A phenylalanine, set on a helix among methionines and alanines, marked this binding site on hypoxanthine phosphoribosyltransferase from Bacteroidota. The binder was a 64-residue minibinder, two helices joined by a loop. All structures here were computed, and every effect came from comparing predicted interfaces rather than from measurement.

Target sequence: MEPRTVTLHDCDFDTYICEEEIIAHITMMGEQLDKDYADKNPLFLAVLNGSFMFAADLMKRISIASEISFIRLSSYKDMQSTGTVKEILGLSEEVKGRHVVVLEDIVDTGHTVHGLLQQLEAKEPASLEVATLLLKPDCLQHDLKIRYVAKSIPNDFVVGYGLDYNGLGRNLRDIYKIVS

Starting binder: GLTEEEEEELEYLKNELDDYEFFGRYLAKHPDKKNPEKIESMGEVIKSFYEATQKEIEELEKKQ

This is the structural model for those sequences.
């Protein structure tokens, strides 16, 4: 059981989405993915580090034949120094002709996923979709069609279940929302 | 000694290492008997990232 309030660095956070609700959403998503990708052997691409818990729990709820890879986008340091489009790191699987589903922990502005999708489209997958645990639809700055969304939330700062605040909070089982 | 940029990189890499240790524990908590190859595959990737990150940390620490 996680505490109702946590302090990370200089901010307090209250429980917002409990573990049980998160898993219920992921279970429903797994059922939908099983139906939509039956006999397609989809390749899931989970974007580390934030999507790890989501990916792990989702994979336990996918029953069709499928494959998963973890990818990283350009390091925090590279992003600070270049300010350019993130590069995909760790992608060893052939994407061409595959039914690809990108796994994200949260989509807010959509900058990261937009850039990632452009790079993946260039590799000629048979299909390309996004599954995200959280979506902030009012923050989107791109014309993105995100097919699988576990939960849409307002524009609030959240941590937990893979989401961190300056390195802390990622391992919390619940999702918390900033209060101060 | 390390430059300010190298100090920041070292801190970042150590945080990455902590994440990979947690990910490994998270996978082991509830092993999936139905899809053991998929879960094992996920663990192998995490182990690879851990080892690469640890090597980078060791290289930076040699400069201190």

The binder's first helix lay across target N49, F52 and M53, and its second against target M59, I68 and F70. Each design introduced substitutions into the running best, initially the starting binder.

F23M, K38I and V45M came first, and the predicted call was better. Binder M23 stayed on target N49 and F52 but let go of R170. I38 traded a hydrogen bond to target S66 for contact with E67, keeping M59 and I68, while M45 reached beyond target F70 to I68 and S69. Fuller nonpolar coverage may have helped, though no substitution could be credited alone. All three were carried forward.

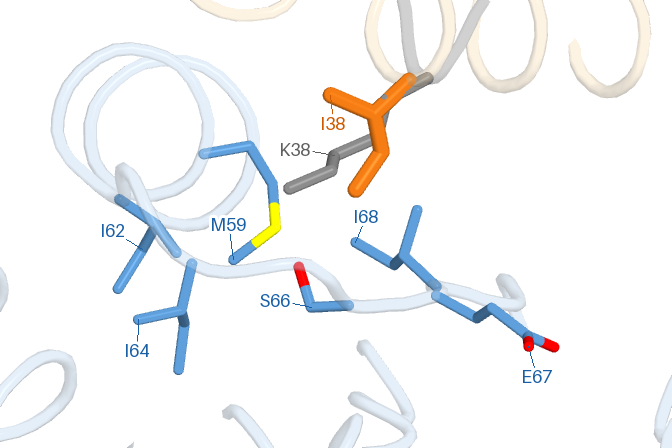
K38I near target M59, S66 and I68, with the old side chain gray, the new one orange and target residues blue. Here and below, any dashes link polar atoms that lie close in one sampled model; the text follows the consensus of the predictions, so the two can differ.

Relative to the running best, E16V, M23Q, K34R and I39L seemed to strongly disfavor complex formation. The variant had no reliable placement. Valine could not reproduce binder E16's hydrogen bond to target N49 or its salt bridge to R72, and glutamine made the side chain facing target F52 polar. Either could have contributed.

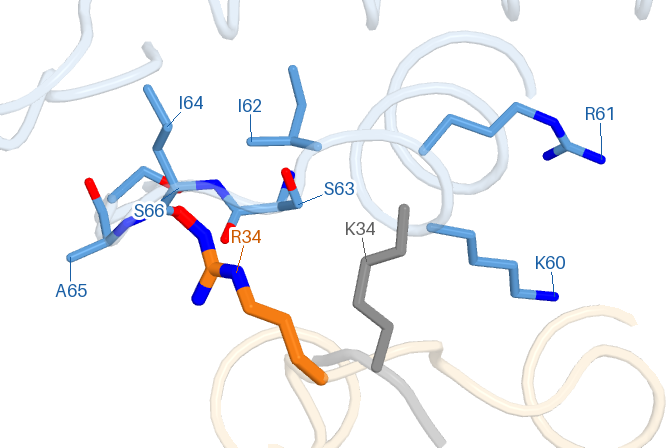
K34R beside target S63 and its neighbors.

With E16K, K34M, I38T and I39R, the prediction was much weaker binding. Again the position of the binder was uncertain. K16 reversed the charge facing target R72, and R39 replaced an isoleucine that had rested on target K60, so repulsion was a plausible cause.

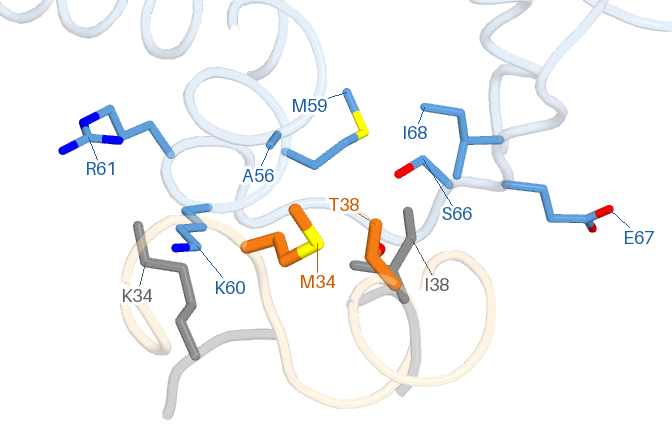
I38T and K34M near target M59, K60 and I68, laid onto the earlier design's pose.

For Y12Q, H30Y and I38Y, the computed call was far worse. Binder Q12 lost the tyrosine's packing on target Y76. Y38 left target E67 and I68 for K60, and although Y30 found a hydrogen bond to target R173, binder E16 lost its own to N49. The new contacts apparently did not make up for the old.

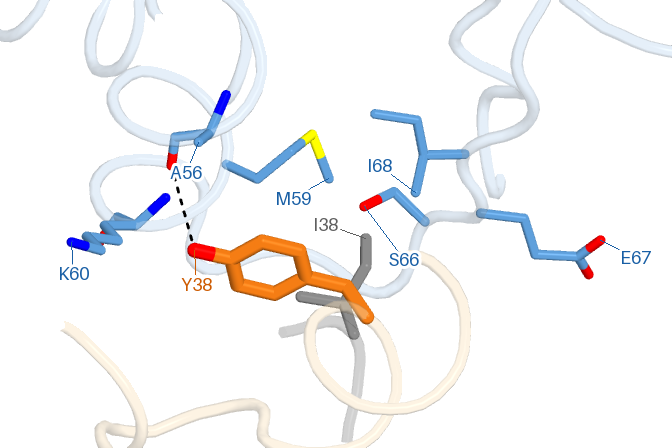
I38Y near target M59, K60 and I68.

Y26L, L27I and D32N appeared to weigh heavily against the complex, leaving no dependable model of it. Binder Y26 had covered target F52, M53 and A56 while hydrogen bonding to D57, a double role that leucine cannot fill. The other substitutions altered contacts with target F52 and K60, so the cause remained open.

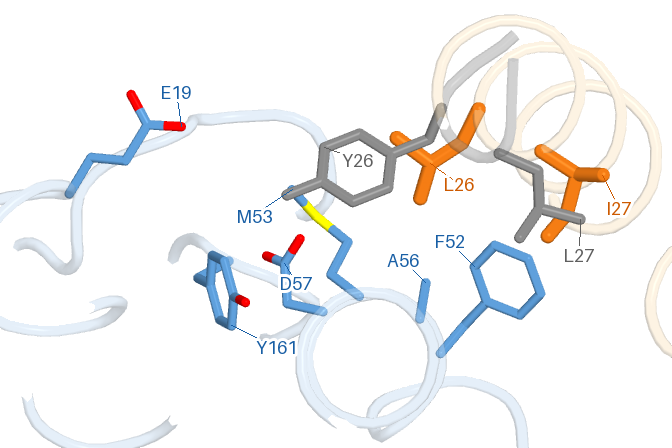
Y26L and L27I by target F52, M53, A56 and D57.

The Y26E variant was predicted to bind much worse. Of the tyrosine's partners, only target F52 remained. This single substitution showed how much the position mattered: glutamate probably covered the nonpolar patch poorly, and it brought negative charge toward target D57.

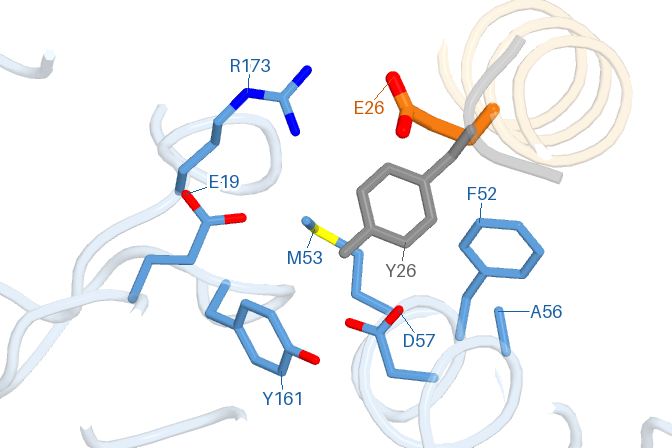
Y26E facing target F52, M53 and D57.

Y12M, F22H and M23K drew a predicted call of far worse. No trustworthy arrangement emerged. Binder Y12 had leaned on target Y76, F22 on M53 and N171, and M23 on N49 and F52. Burying a lysine against a phenylalanine may have been especially costly.

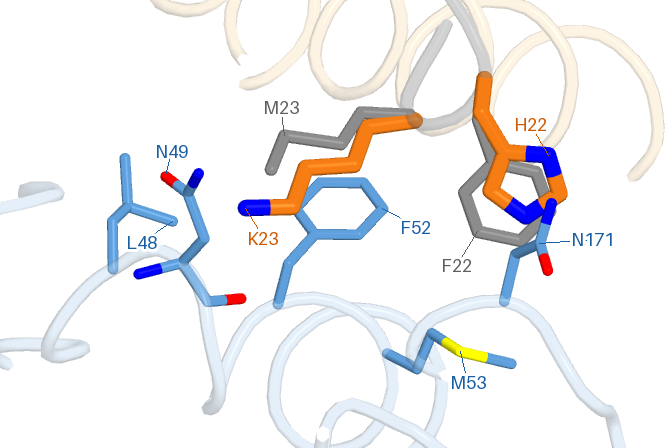
M23K and F22H near target F52, M53 and N171, laid onto the earlier design's pose.

Against the running best, K34W, M42W and M45Q looked strongly unfavorable in the model, which could not settle on a complex. Binder M42 had nestled among target A55, A56, M59, I68 and F70, where a rigid tryptophan might not fit. Q45 also brought a polar amide to target I68 and F70.

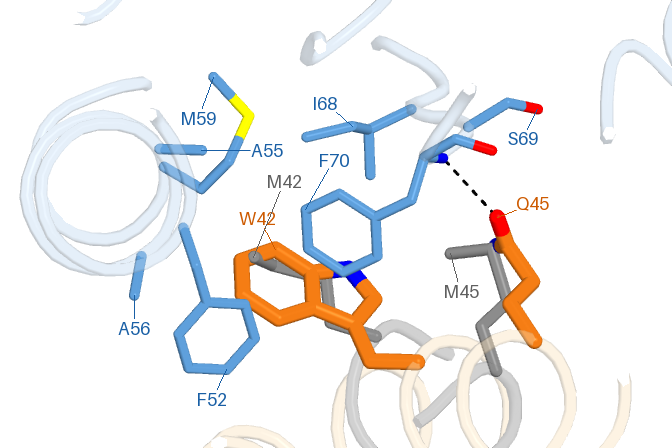
M42W and M45Q near target M59, I68 and F70.

As for F22M, N35L and M42V, expected binding fell sharply. The binder's placement was again unreliable. Valine may have been too short for the pocket that M42 had filled, and leucine had no side-chain donor to replace binder N35's hydrogen bond to the backbone of target I62.

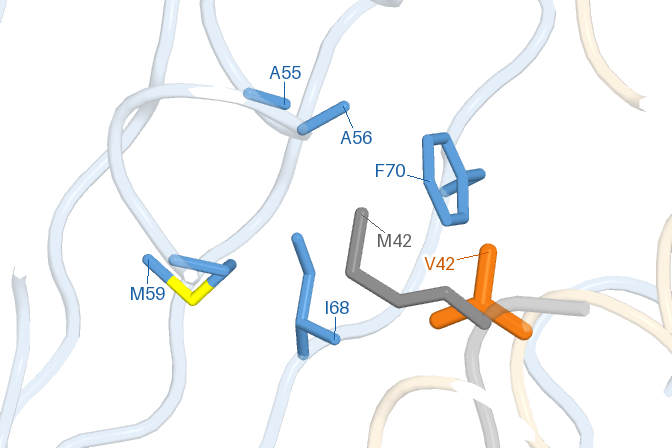
M42V among target A55, A56, M59, I68 and F70.

On F22Y alone, the computed call was worse. Both rings packed against target M53 and N171, so the contacts did not explain the loss. Perhaps the added hydroxyl gave up water without finding a partner.

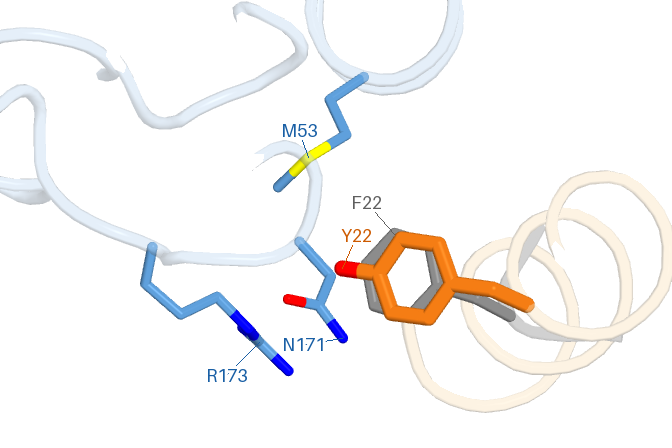
F22Y beside target M53 and N171.

Relative to the running best, F49Y was predicted to favor complex formation. The ring stayed on target L48 and F70 and now also met R72, although binder E16 lost its salt bridge to that arginine. A hydroxyl plausibly suited this boundary between nonpolar and charged surface. Y49 was carried forward.

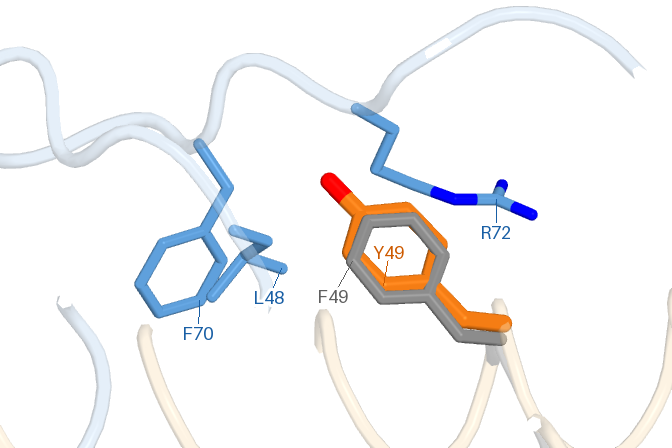
F49Y against target L48, F70 and R72.

The variant with F22Y, Y26A, L27M and Y49D was expected to bind far worse. It yielded no credible complex. Alanine and aspartate removed the rings covering target F52 and L48 respectively, likely compounding the cost already seen for F22Y.

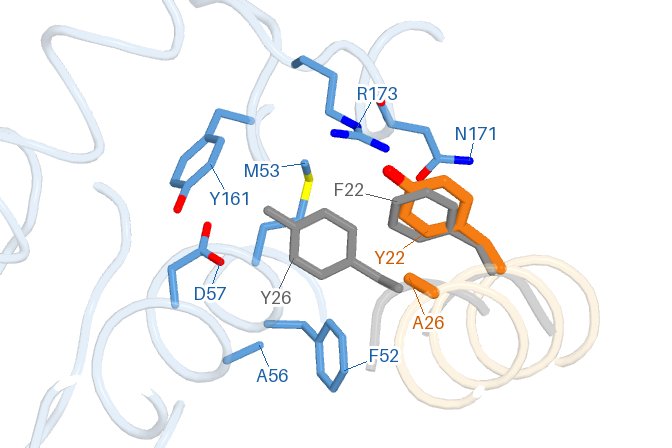
Y26A and F22Y near target F52, M53 and D57, laid onto the earlier design's pose.

For F22M, K29E, I38T and S48G, the predicted call was no real difference. Binder E29 turned a like-charge encounter with target R173 into a salt bridge, while T38 kept only target M59. M22 exchanged target M53 for R170, and binder position 48 made no lasting contact either way. Gains and losses may have canceled, and the running best stood.

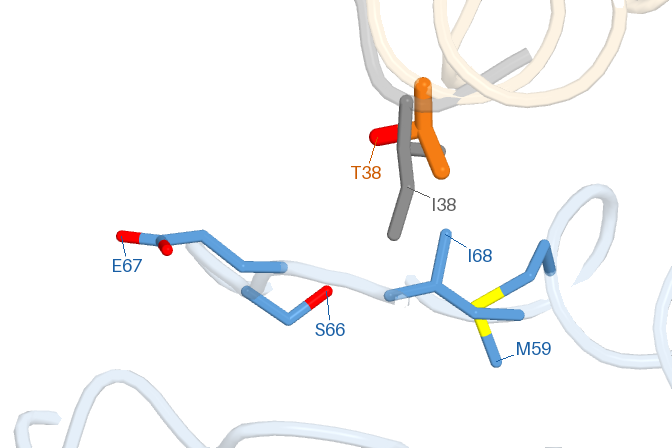
I38T near target M59, E67 and I68.

Y26L, M45K and Y49L seemed to disfavor the modelled complex severely. Binder L26 retained target F52, M53 and A56 but lost D57 and R173, and L49 only grazed target L48 and F70. K45 formed a salt bridge with target E93 while abandoning I68 and F70. That charge pair was apparently poor compensation for the lost packing and hydrogen bond.

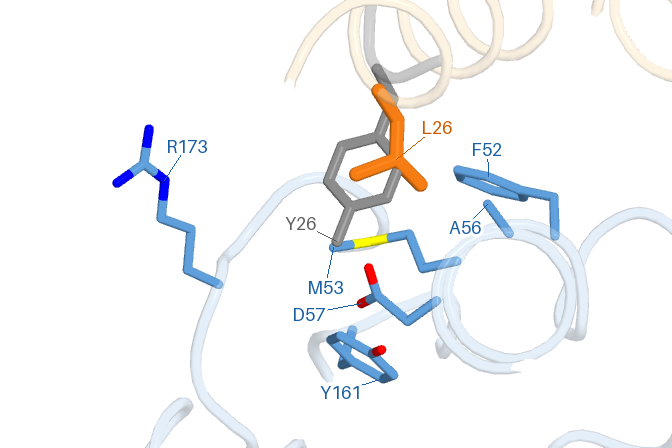
Y26L over target F52, M53, A56 and D57.

With E9Q, predicted binding was about the same. Binder E9 had only brushed target S75, and glutamine made no stable contact, so there was probably little to lose. It was not kept.

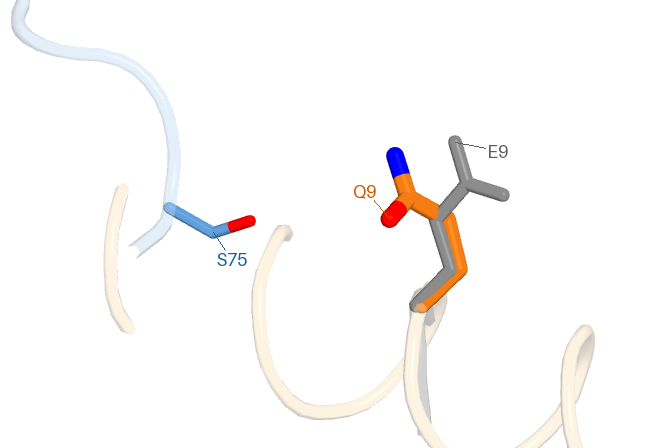
E9Q near target S75.

E8A, E16K and Y26V received a computed call of far worse. The model offered no convincing fit. Binder E8 had touched target Y76 and E16 had hydrogen bonded to N49, while valine lacked the reach to span target F52 and D57 as Y26 had. Any of these losses could have mattered.

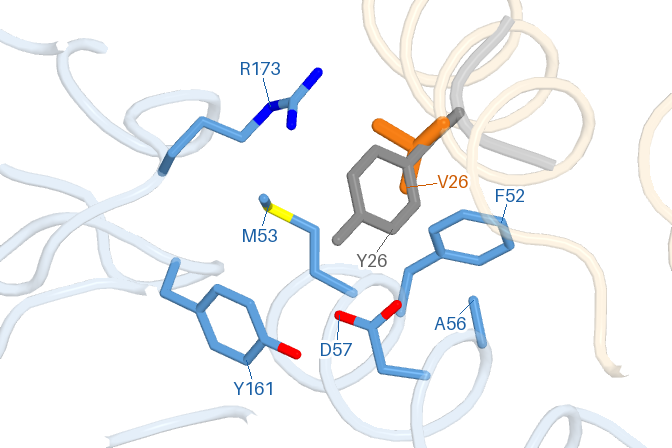
Y26V near target F52, A56 and D57, laid onto the earlier design's pose.

Compared with the running best, E9Y, D18K, H30N and N35K appeared to favor the predicted complex. Binder Y9 packed on target Y76 and M79, with a backbone hydrogen bond involving Y76, and binder E8 gained a salt bridge to target K77. K35 preserved a hydrogen bond to the backbone of target I64, N30 loosened its contact with target K60, and K18 had no regular partner. The new tyrosine offered a likely explanation, though it was not isolated. All four were carried forward.

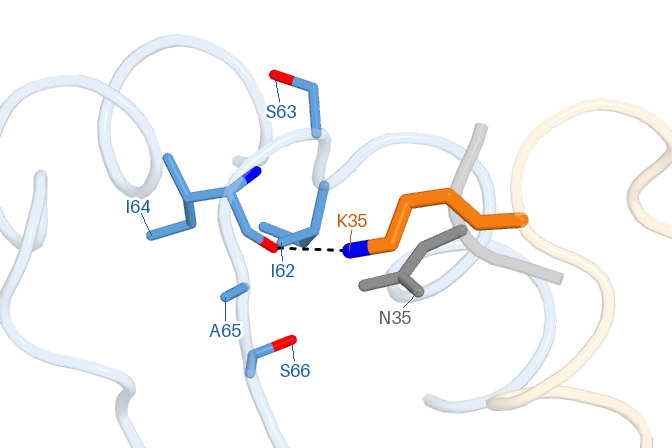
N35K beside the target loop from I62 to S66.

The K47S variant was predicted to bind about equally well. Neither side chain engaged the target consistently, and the loss of binder K35's hydrogen bond to target I64 had no evident cost. The running best was retained.

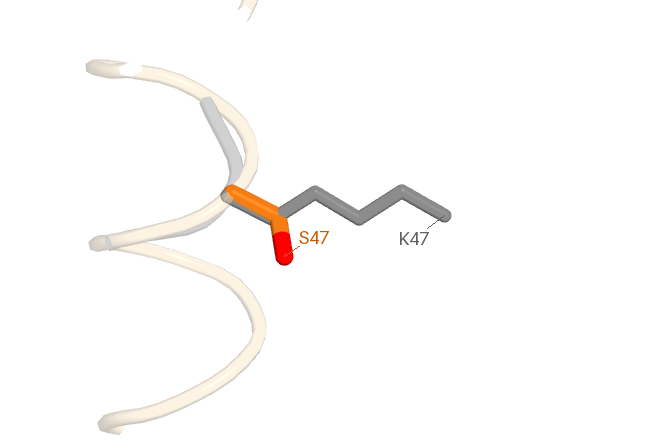
K47S, with no target residue close enough to draw.

The best design overall carried E9Y, D18K, F23M, H30N, N35K, K38I, V45M and F49Y. Its modelled interface was confident, and it was predicted to bind far better than the starting binder.

Best design: GLTEEEEEYLEYLKNELKDYEFMGRYLAKNPDKKKPEIIESMGEMIKSYYEATQKEIEELEKKQ

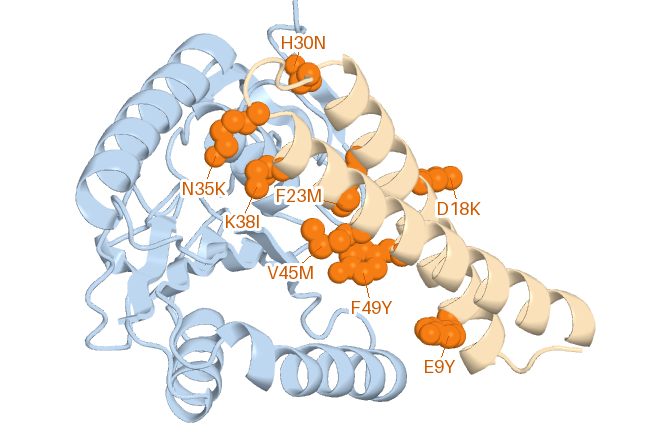
The whole final complex, target pale blue and binder pale orange, with side chains that differ from the start as orange spheres.

The predictions favored a nonpolar core with tyrosines at its borders. Single substitutions supported binder Y26, spanning target F52, M53 and A56 to reach D57, and binder Y49, between target L48, F70 and R72. At binder position 22, phenylalanine was preferred to tyrosine. Evidence from grouped changes suggested methionines at binder positions 23, 42 and 45 to cover target F52, I68 and F70, and tyrosines at 9 and 12 against target Y76. Binder E16 and D19 supplied hydrogen bonds to target N49, with D19 also pairing with R170.

The predictions argued against replacing binder Y26, making the core polar or charged, or greatly changing the size of M42, and every design that removed E16 fared much worse. Binder position 47, away from the target, appeared more forgiving.